Side-chain recognition between a minibinder and a DUF4391 protein

An arginine projected from a strand of the DUF4391 domain-containing protein of Selenomonadaceae, placing a positive charge in a site that also offered aromatic and aliphatic side chains. A helical minibinder of 72 residues was varied against this site. All structures and effects described here came from computational prediction and assessment of the interface, and none was measured.

Target sequence: MTIYEKLNLSDHARMDRVVAKKQFYESGGLSSADKKIFDHAEKMYWRYALKTENAFIQPFADEERDYPEIEVMEVVLREEKQLKRLAEIIFRSIPYPMLLFFVLGDKIQLWLGKLRKNQADSSRMTLTAMEQTEWLAEDDGFWEGLSLKRMPSTNFCALYEAWFDAVSRRHLTEVGISAQGISGEAARETMNQLQKIEQEITSLRGQMKKESQFNRKLEINTKLQKLKREKANIMEQGSGET

Starting binder sequence: MRELLRRVRDYLRDNPGDLVEMLKVAHSADAAVEANPGNPELRDYLNRLADALYLADEAAAERFLREVRRRA

In silico complex, binder last:
């Protein structure tokens, strides 16, 4: 059972088109360095297009958002390099909400990108947020959790945001924090706090290694201990869950 | 169908290689495949047209557009 079957995507939405990498070169005005990022992609597929007539889900549009349909792309990778930049280029080049799957051997990574109407030109879309999973096996239980049978079907915006939130909530459980009763936004806020703490700890450890003055080393260590306590407090709120 | 043929022609003339414009016409071609279940020869050329558009093979897209037009 493929991941697409686990998501319960209809065969009527299936396209399975091979996409030429050069389509992204001209459209995005890519530098030589950005074009080389696409060398890590072996093949690109447009797997599905979810539309009202094949998914029976309503489109959504307001002043800021446009969710007329949802695309599903797959990129078969040669190697795991520069994936964030590759995803950014793809999401900026395609003005539709999209599930972007990276495949490397037997491992799969899902990326999502929220688009908003451009303030200067409402016919254009701007990438405002991304989420990604870790590398998951094809048989990971996460995939069935994204099934259209389990997701909101009110409209394509509700569906896409539910998928986005599911990835955010998965990140909590991966670090041992309960996602029970936690919104996708709250999950992202918690993960953002943890990331900022980890980045500051790493920075301060580097500063301490380079610091020769004892008073300065003590100041840095005090900040480190405060950050470690803050991290422990966040992690403790989720403790007791297996 | 007439709208699809016109839009593909305009894309190939005015905007070849533009990913966003290509996607608009390619999605229309895909929809036309689904709209013609009883015409296997037309469906075949519509699929070939869509493939050519996604692959940015403009010469092939021109050829398959002509074949679709003949069968529409």
């Amino acid at each position: 059972m493929t991941i697409y079957e686990k998501l319960n995507l209809s065969d009527h939405a299936r396209m399975d088109r091979v996409v030429a990498k050069k389509q992204f070169y001209e459209s995005g005005g890519l530098s030589s360095a950005d074009k080389k990022i696409f060398d890590h992609a072996e093949k690109m597929y447009w797997r599905y297009a979810l539309k009202t007539e094949n998914a029976f889900i309503q489109p959504f549009a307001d002043e800021e958002r446009d969710y007329p349909e949802i695309e599903v792309m797959e990129v078969v990778l040669r190697e795991e390099k520069q994936l964030k930049r590759l995803a950014e280029i793809i999401f900026r080049s395609i003005p539709y909400p999209m599930l972007l799957f990276f495949v490397l051997g037997d491992k799969i990574q899902l990326w999502l990108g929220k688009l908003r109407k451009n303030q200067a030109d409402s016919s254009r879309m701007t990438l405002t947020a991304m989420e990604q999973t870790e590398w998951l096996a094809e048989d990971d239980g996460f995939w069935e959790g994204l099934s259209l049978k389990r997701m909101p079907s009110t409209n394509f915006c509700a569906l896409y945001e539910a998928w986005f939130d599911a990835v955010s909530r998965r990140h909590l459980t991966e670090v041992g924090i309960s996602a029970q009763g936690i919104s996708g936004e709250a999950a992202r806020e918690t993960m953002n706090q943890l990331q900022k703490i980890e980045q500051e700890i790493t920075s301060l450890r580097g500063q301490m290694k380079k610091e020769s003055q004892f008073n300065r080393k003590l100041e840095i260590n005090t900040k480190l201990q405060k950050l470690k306590r803050e991290k422990a407090n966040i992690m403790e709120q989720g403790s007791g869950e297996t | 169908m007439r709208e699809l043929l016109r839009r593909v022609r305009d894309y190939l003339r005015d905007n070849p290689g533009d990913l966003v414009e290509m996607l608009k016409v390619a999605h229309s071609a895909d929809a036309a495949v689904e709209a013609n279940p009883g015409n296997p020869e037309l469906r075949d050329y519509l699929n070939r047209l869509a493939d050519a558009l996604y692959l940015a093979d403009e010469a092939a897209a021109e050829r398959f557009l002509r074949e679709v037009r003949r069968r529409a």

In the starting model, that arginine, target Arg17, formed salt bridges with binder Asp30 and Asp51 and a hydrogen bond with binder Asn47. The binder's second helix laid Leu19, Val20 and Leu23 on a largely nonpolar target patch that included Phe24, Trp46, Ile94 and Pro95. Each round made replacements in the binder and was compared with the parent sequence, the best design up to that point.

Round 1 made p.Asp51Thr in the third helix, where the aspartate had packed against target Arg17 and paired with its charge. The replacement was flagged for a predicted loss of affinity. The variant could not be placed reliably, but a neutral threonine cannot form a salt bridge, which probably accounted for the loss.

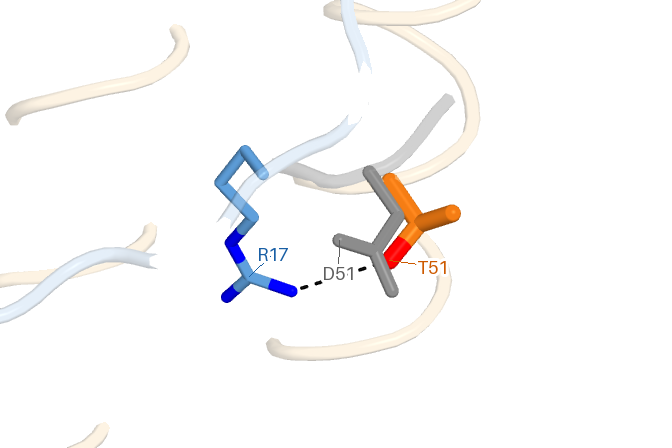
The p.Asp51Thr replacement beside target Arg17, with the old side chain in gray, the new one in orange and the target in blue. Here and below, any dashes link polar atoms that lie close in one sampled model; the text counts only contacts that most of the models share.

Round 2 made p.Leu19Ile in the second helix, where the leucine had rested on target Gln23, Phe24 and Ser93. Its computed effect on binding was favorable, and the variant became the parent sequence. Isoleucine kept Gln23 and Phe24 and met target Ile94 in place of Ser93. Branching nearer the backbone may have fitted the same nonpolar volume more closely to the patch.

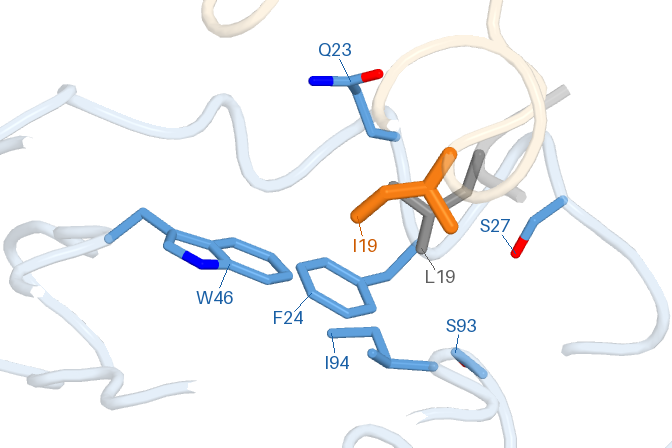
The p.Leu19Ile replacement among target Gln23, Phe24, Ser93 and Ile94.

Round 3 combined p.Leu23Phe + p.Asn47Leu + p.Leu53Pro. Binder Leu23 had lain against target Trp46 and Tyr96, while in the third helix Asn47 had hydrogen-bonded to target Arg17 and Leu53 had grazed target Gln23. Binding was expected to be greatly diminished, and no dependable arrangement emerged. Crowding by the ring, a lost hydrogen bond and a helix strained by proline were all plausible causes.

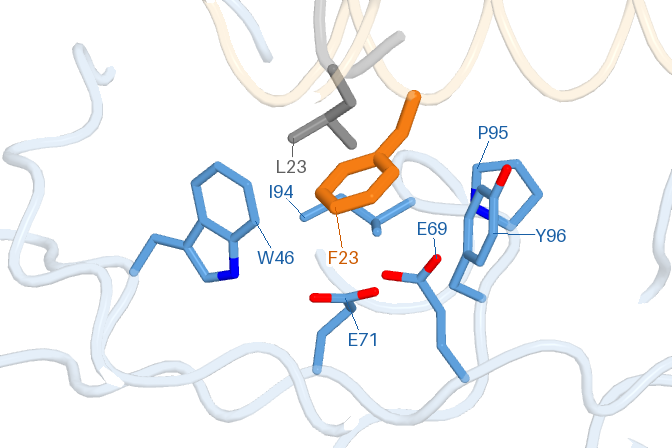
The p.Leu23Phe replacement near target Trp46, Ile94, Pro95 and Tyr96.

Round 4 made p.Tyr11Thr + p.Tyr54Trp + p.Ala56Leu. Tyr11, in the binder's first helix, had only brushed target Gln23. Tyr54, in the third, had packed against target Met15, Arg17 and Trp46, with a hydrogen bond between its backbone and that of target Ala20 and a backbone-mediated bond to Gln23. Binder Ala56 had sat in a loop against target Lys22 and Gln23, with a backbone hydrogen bond to the lysine. Together the replacements sharply reduced predicted binding. The new contacts were uncertain, although the larger side chains at 54 and 56 may have prevented the close approach that backbone bonds require.

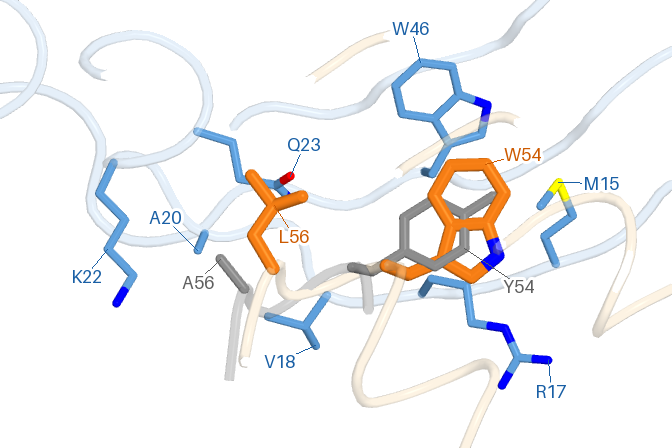
The p.Tyr54Trp + p.Ala56Leu replacements, laid onto the earlier design's pose, near target Arg17, Ala20, Lys22 and Trp46.

Round 5 made p.Leu23Gln + p.Tyr54His + p.Ala56Gln, altering the leucine and tyrosine that had shared target Trp46 and the alanine beside target Lys22. The set was flagged for a large predicted loss of affinity and gave no trustworthy geometry. Polar groups are costly to bury without partners, which could have mattered at any of these positions.

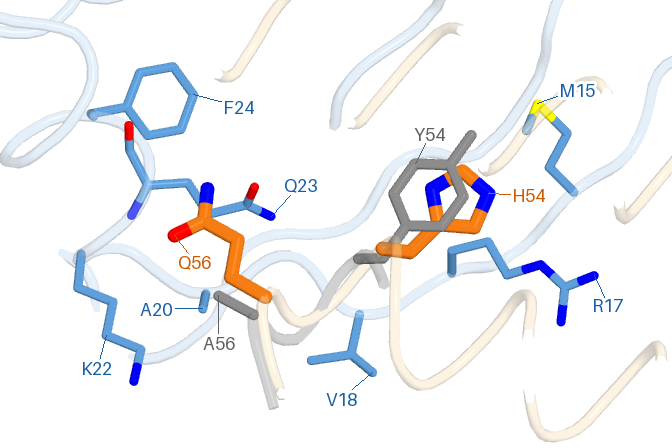
The p.Tyr54His + p.Ala56Gln replacements, superposed on the earlier design's pose, near target Met15, Arg17, Lys22 and Gln23.

Round 6 made p.Pro16Trp in a binder loop, where the proline had scarcely reached target Glu26. The computed verdict was strongly unfavorable, and the binder's position was left unresolved. So slight a contact did not explain the result; the rigid proline may instead have shaped the loop leading into the second helix.

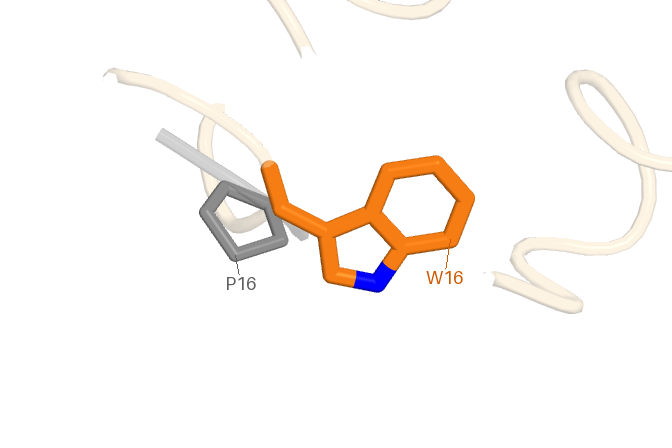
The p.Pro16Trp replacement, with no target residue close enough to be drawn.

Round 7 made p.His27Ile in the second helix, where the parent's histidine had leaned on target Lys51. Binding was expected to be much weaker. Isoleucine could not be located with confidence, but a pure hydrocarbon was probably ill suited to the charged surface around target Lys51 and Glu69.

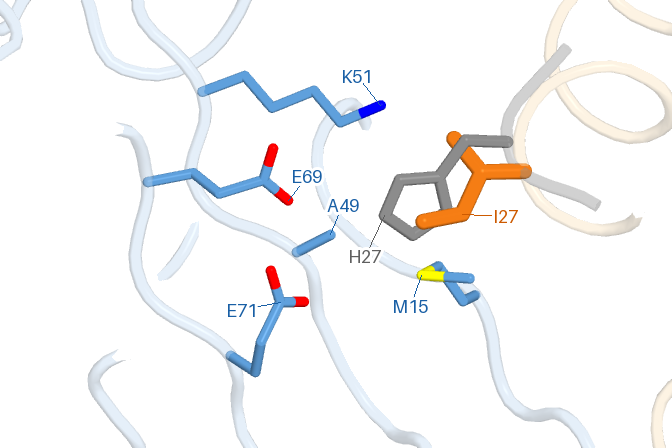
The p.His27Ile replacement near target Lys51, Glu69 and Glu71.

Round 8 made p.Leu23Ile, at the leucine that had covered target Trp46 and Tyr96. In this binder the replacement strengthened predicted binding, and it joined Ile19 in the parent sequence. Isoleucine retained the aromatic partners and also reached target Ile94. Since the two side chains are isomers, the gain probably came from shape.

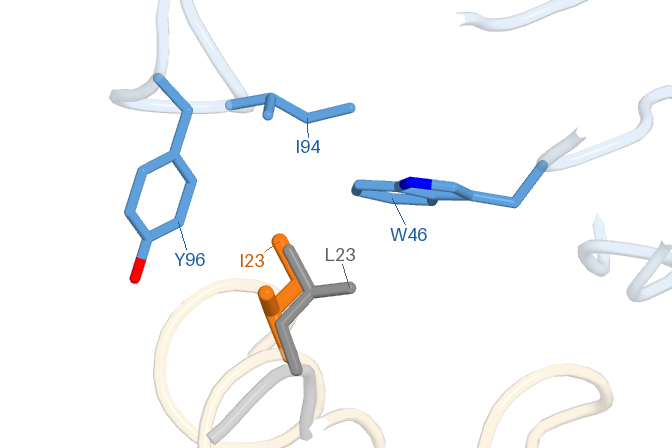
The p.Leu23Ile replacement among target Trp46, Ile94 and Tyr96.

Round 9 combined p.Met22His + p.Tyr54Ile + p.Ala56Asp. Met22, in the binder's second helix, had lightly touched target Gln23. Binder Tyr54 had lain on target Met15, Arg17, Val19 and Trp46, and binder Ala56 on target Lys22 and Gln23. The prediction flagged a large loss of affinity, with no reliable placement. Removal of the aromatic ring was a reasonable suspect, although its effect could not be separated from the others.

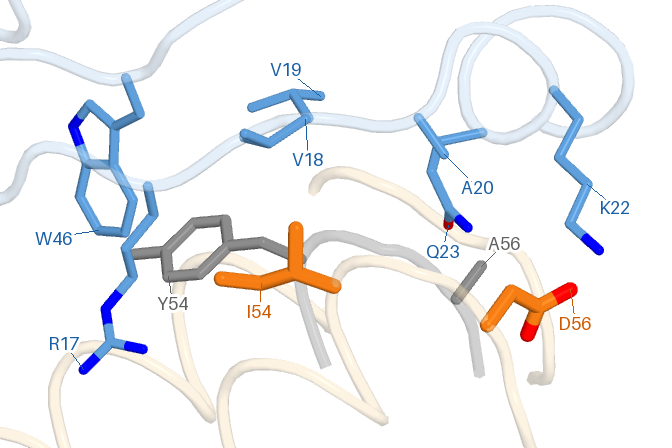
The p.Tyr54Ile + p.Ala56Asp replacements near target Arg17, Val19, Lys22, Gln23 and Trp46.

Round 10 made p.Asp30Met + p.Ala50Gly + p.Tyr54Trp. Each old residue had met target Arg17: Asp30 through a salt bridge, Ala50 marginally from the third helix, and Tyr54 through packing. The aspartate had also touched target Met15. The computed effect was strongly unfavorable, and the new contacts remained unknown. A lost charge pair, a helix loosened by glycine or an oversized indole could each have contributed.

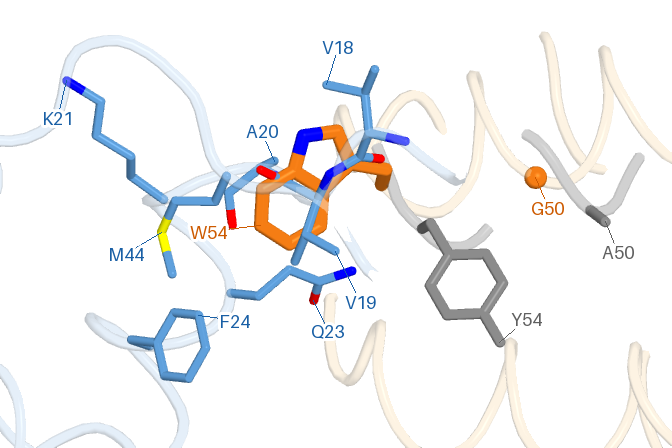
The p.Ala50Gly + p.Tyr54Trp replacements, laid onto the earlier design's pose, near target Val19, Ala20, Gln23 and Phe24.

Round 11 made p.His27Asn + p.Ala50Gln + p.Leu53Lys. In this parent, His27 had hydrogen-bonded to target Glu69, Ala50 had grazed target Arg17, and Leu53 had shared a backbone hydrogen bond with target Gln23. Greatly diminished binding was expected, and the complex was too uncertain to interpret. Asparagine may have fallen short of the glutamate, or the added lysine may have been unwelcome near the target's basic residues.

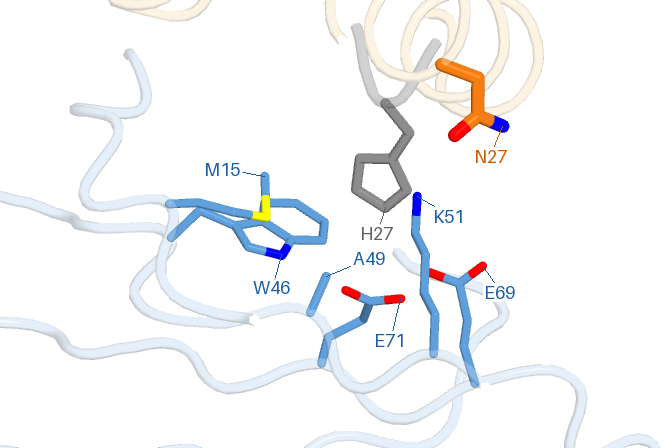
The p.His27Asn replacement, superposed on the earlier design's pose, near target Lys51, Glu69 and Glu71.

Round 12 made p.His27Arg + p.Ala50Ile + p.Leu55Glu, changing the same histidine and alanine along with a third-helix leucine that had rested on target Val18. The combination increased predicted binding, and all three replacements entered the parent sequence. Binder Arg27 formed salt bridges with target Glu69 and Glu71 and packed against target Lys51, despite their like charges. Binder Ile50 packed against target Arg17, Glu55 kept the contact with Val18, and Ile19 regained a contact with target Ile94 that had lapsed. Pairing with the glutamates plausibly outweighed repulsion from the lysine, but the gain could be assigned only to the set.

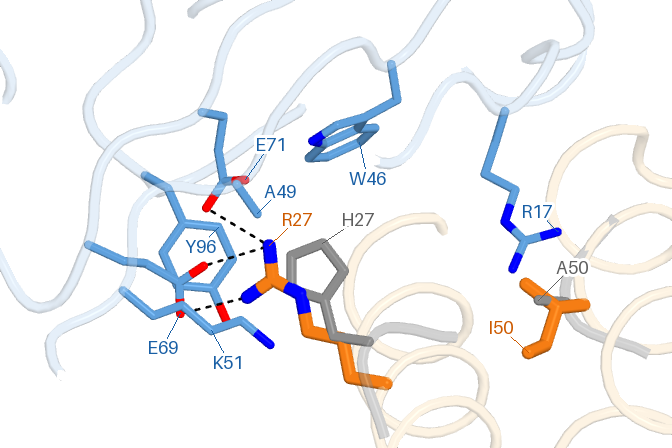
The p.His27Arg + p.Ala50Ile replacements with target Arg17, Lys51, Glu69 and Glu71.

Round 13 made p.Arg27Leu, exchanging the arginine that had lain beside target Lys51 and bridged Glu69 and Glu71. It was flagged for a large predicted fall in affinity. No secure placement resulted, but the outcome echoed that of isoleucine here and suggested that charge pairing mattered more than relief from the nearby lysine.

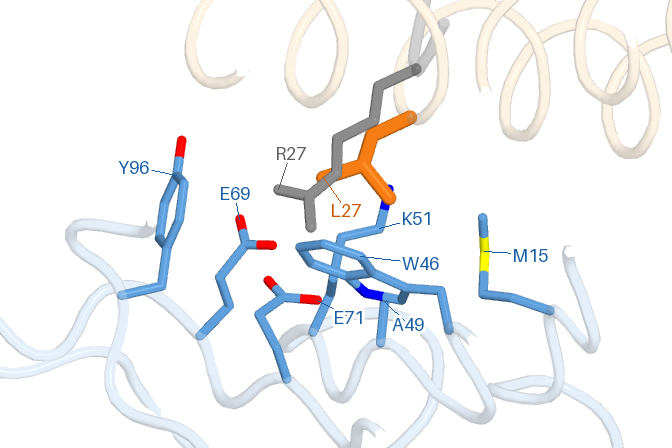
The p.Arg27Leu replacement near target Lys51, Glu69, Glu71 and Tyr96.

Round 14 combined p.Ile23Val + p.Asp51Leu + p.Glu55Phe. Binder Ile23 had contacted target Trp46 and Tyr96, Asp51 had paired with target Arg17, and Glu55 had lain on target Val18. The computed assessment was strongly unfavorable and yielded no credible arrangement. Loss of the aspartate probably contributed, as in round 1, and the shorter valine may have left the aromatic patch underfilled.

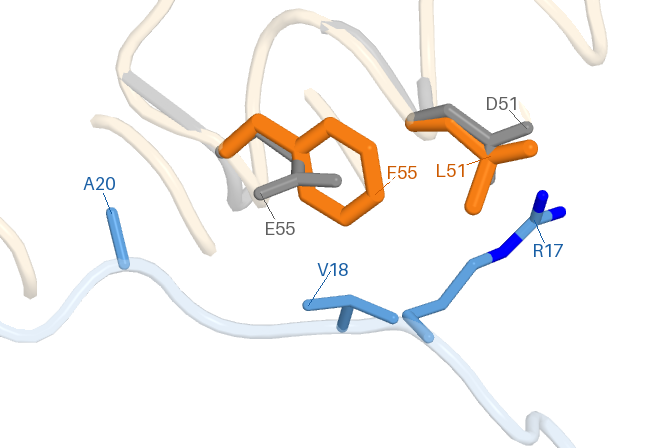
The p.Asp51Leu + p.Glu55Phe replacements, laid onto the earlier design's pose, near target Arg17, Val18 and Ala20.

Round 15 made p.Arg27Met, again at the arginine paired with target Glu69 and Glu71. Binding was expected to be far weaker. Methionine packed against target Glu69 and Tyr96, but the salt bridges were gone. A long, flexible side chain could thus reach this surface, yet apparently could not stand in for a charged one.

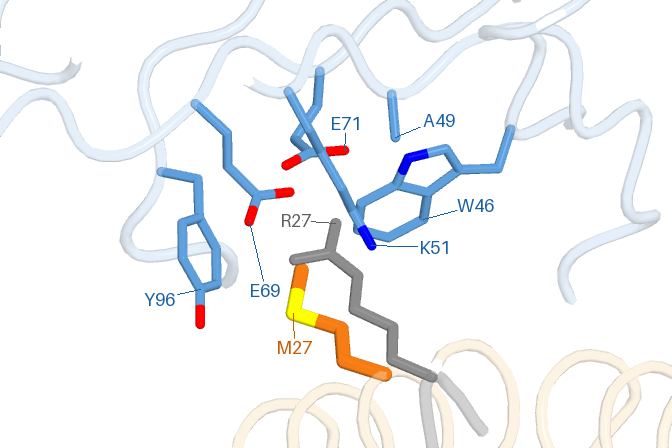
The p.Arg27Met replacement near target Glu69, Glu71 and Tyr96.

Round 16 made p.Tyr54Leu, at the tyrosine that had spanned target Met15, Arg17 and Trp46 and made backbone-mediated bonds to target Ala20 and Gln23. This replacement alone greatly reduced predicted binding and left the binder's position in doubt. Leucine offered the same backbone groups, so the broad phenolic ring was probably needed to seat this part of the helix.

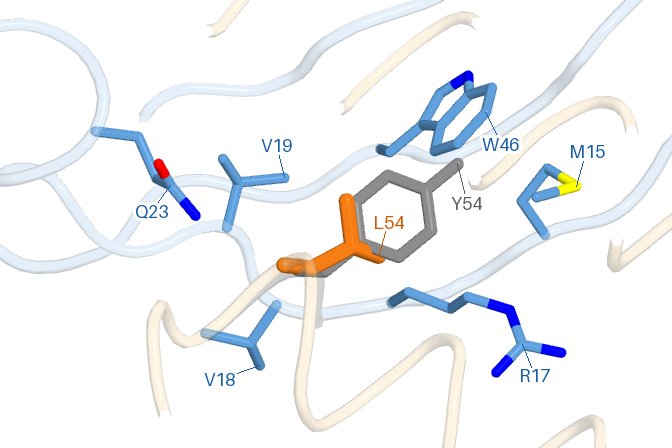
The p.Tyr54Leu replacement among target Met15, Arg17, Gln23 and Trp46.

The best design was that of round 12, which carried p.Leu19Ile + p.Leu23Ile + p.His27Arg + p.Ala50Ile + p.Leu55Glu. It ranked far above the starting binder in predicted binding, and its interface was modelled with confidence.

Final binder sequence: MRELLRRVRDYLRDNPGDIVEMIKVARSADAAVEANPGNPELRDYLNRLIDALYEADEAAAERFLREVRRRA

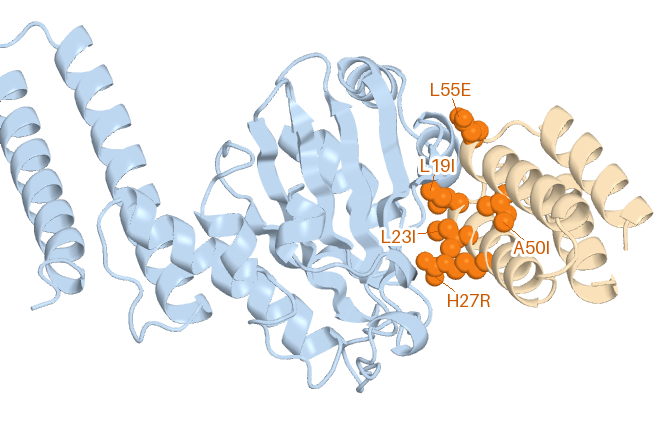
The whole final complex, with the target in pale blue, the binder in pale orange and the side chains that differ from the start as orange spheres.

The predictions favored a binder that matched each part of the site in shape or charge. Over target Phe24, Trp46, Ile94 and Tyr96, they preferred isoleucine to leucine at binder positions 19 and 23. Facing target Glu69 and Glu71, they favored arginine at 27 over leucine or methionine. Around target Arg17, the best design kept Asp30, Asn47 and Asp51 and added Ile50, although only Asp51 was tested alone. Tyrosine was favored at 54, where packing on target Met15, Arg17 and Trp46 accompanied backbone pairing with Ala20. The separate worth of binder Glu55 remained unknown.

The clearest things to avoid, by the same predictions, were a nonpolar side chain at binder position 27, loss of the carboxylate at 51, removal of the tyrosine at 54 and tryptophan in place of the loop proline at 16. Side chains larger than alanine at 56 also fared poorly, but always alongside a replacement of Tyr54, so the case for a small residue there stayed tentative.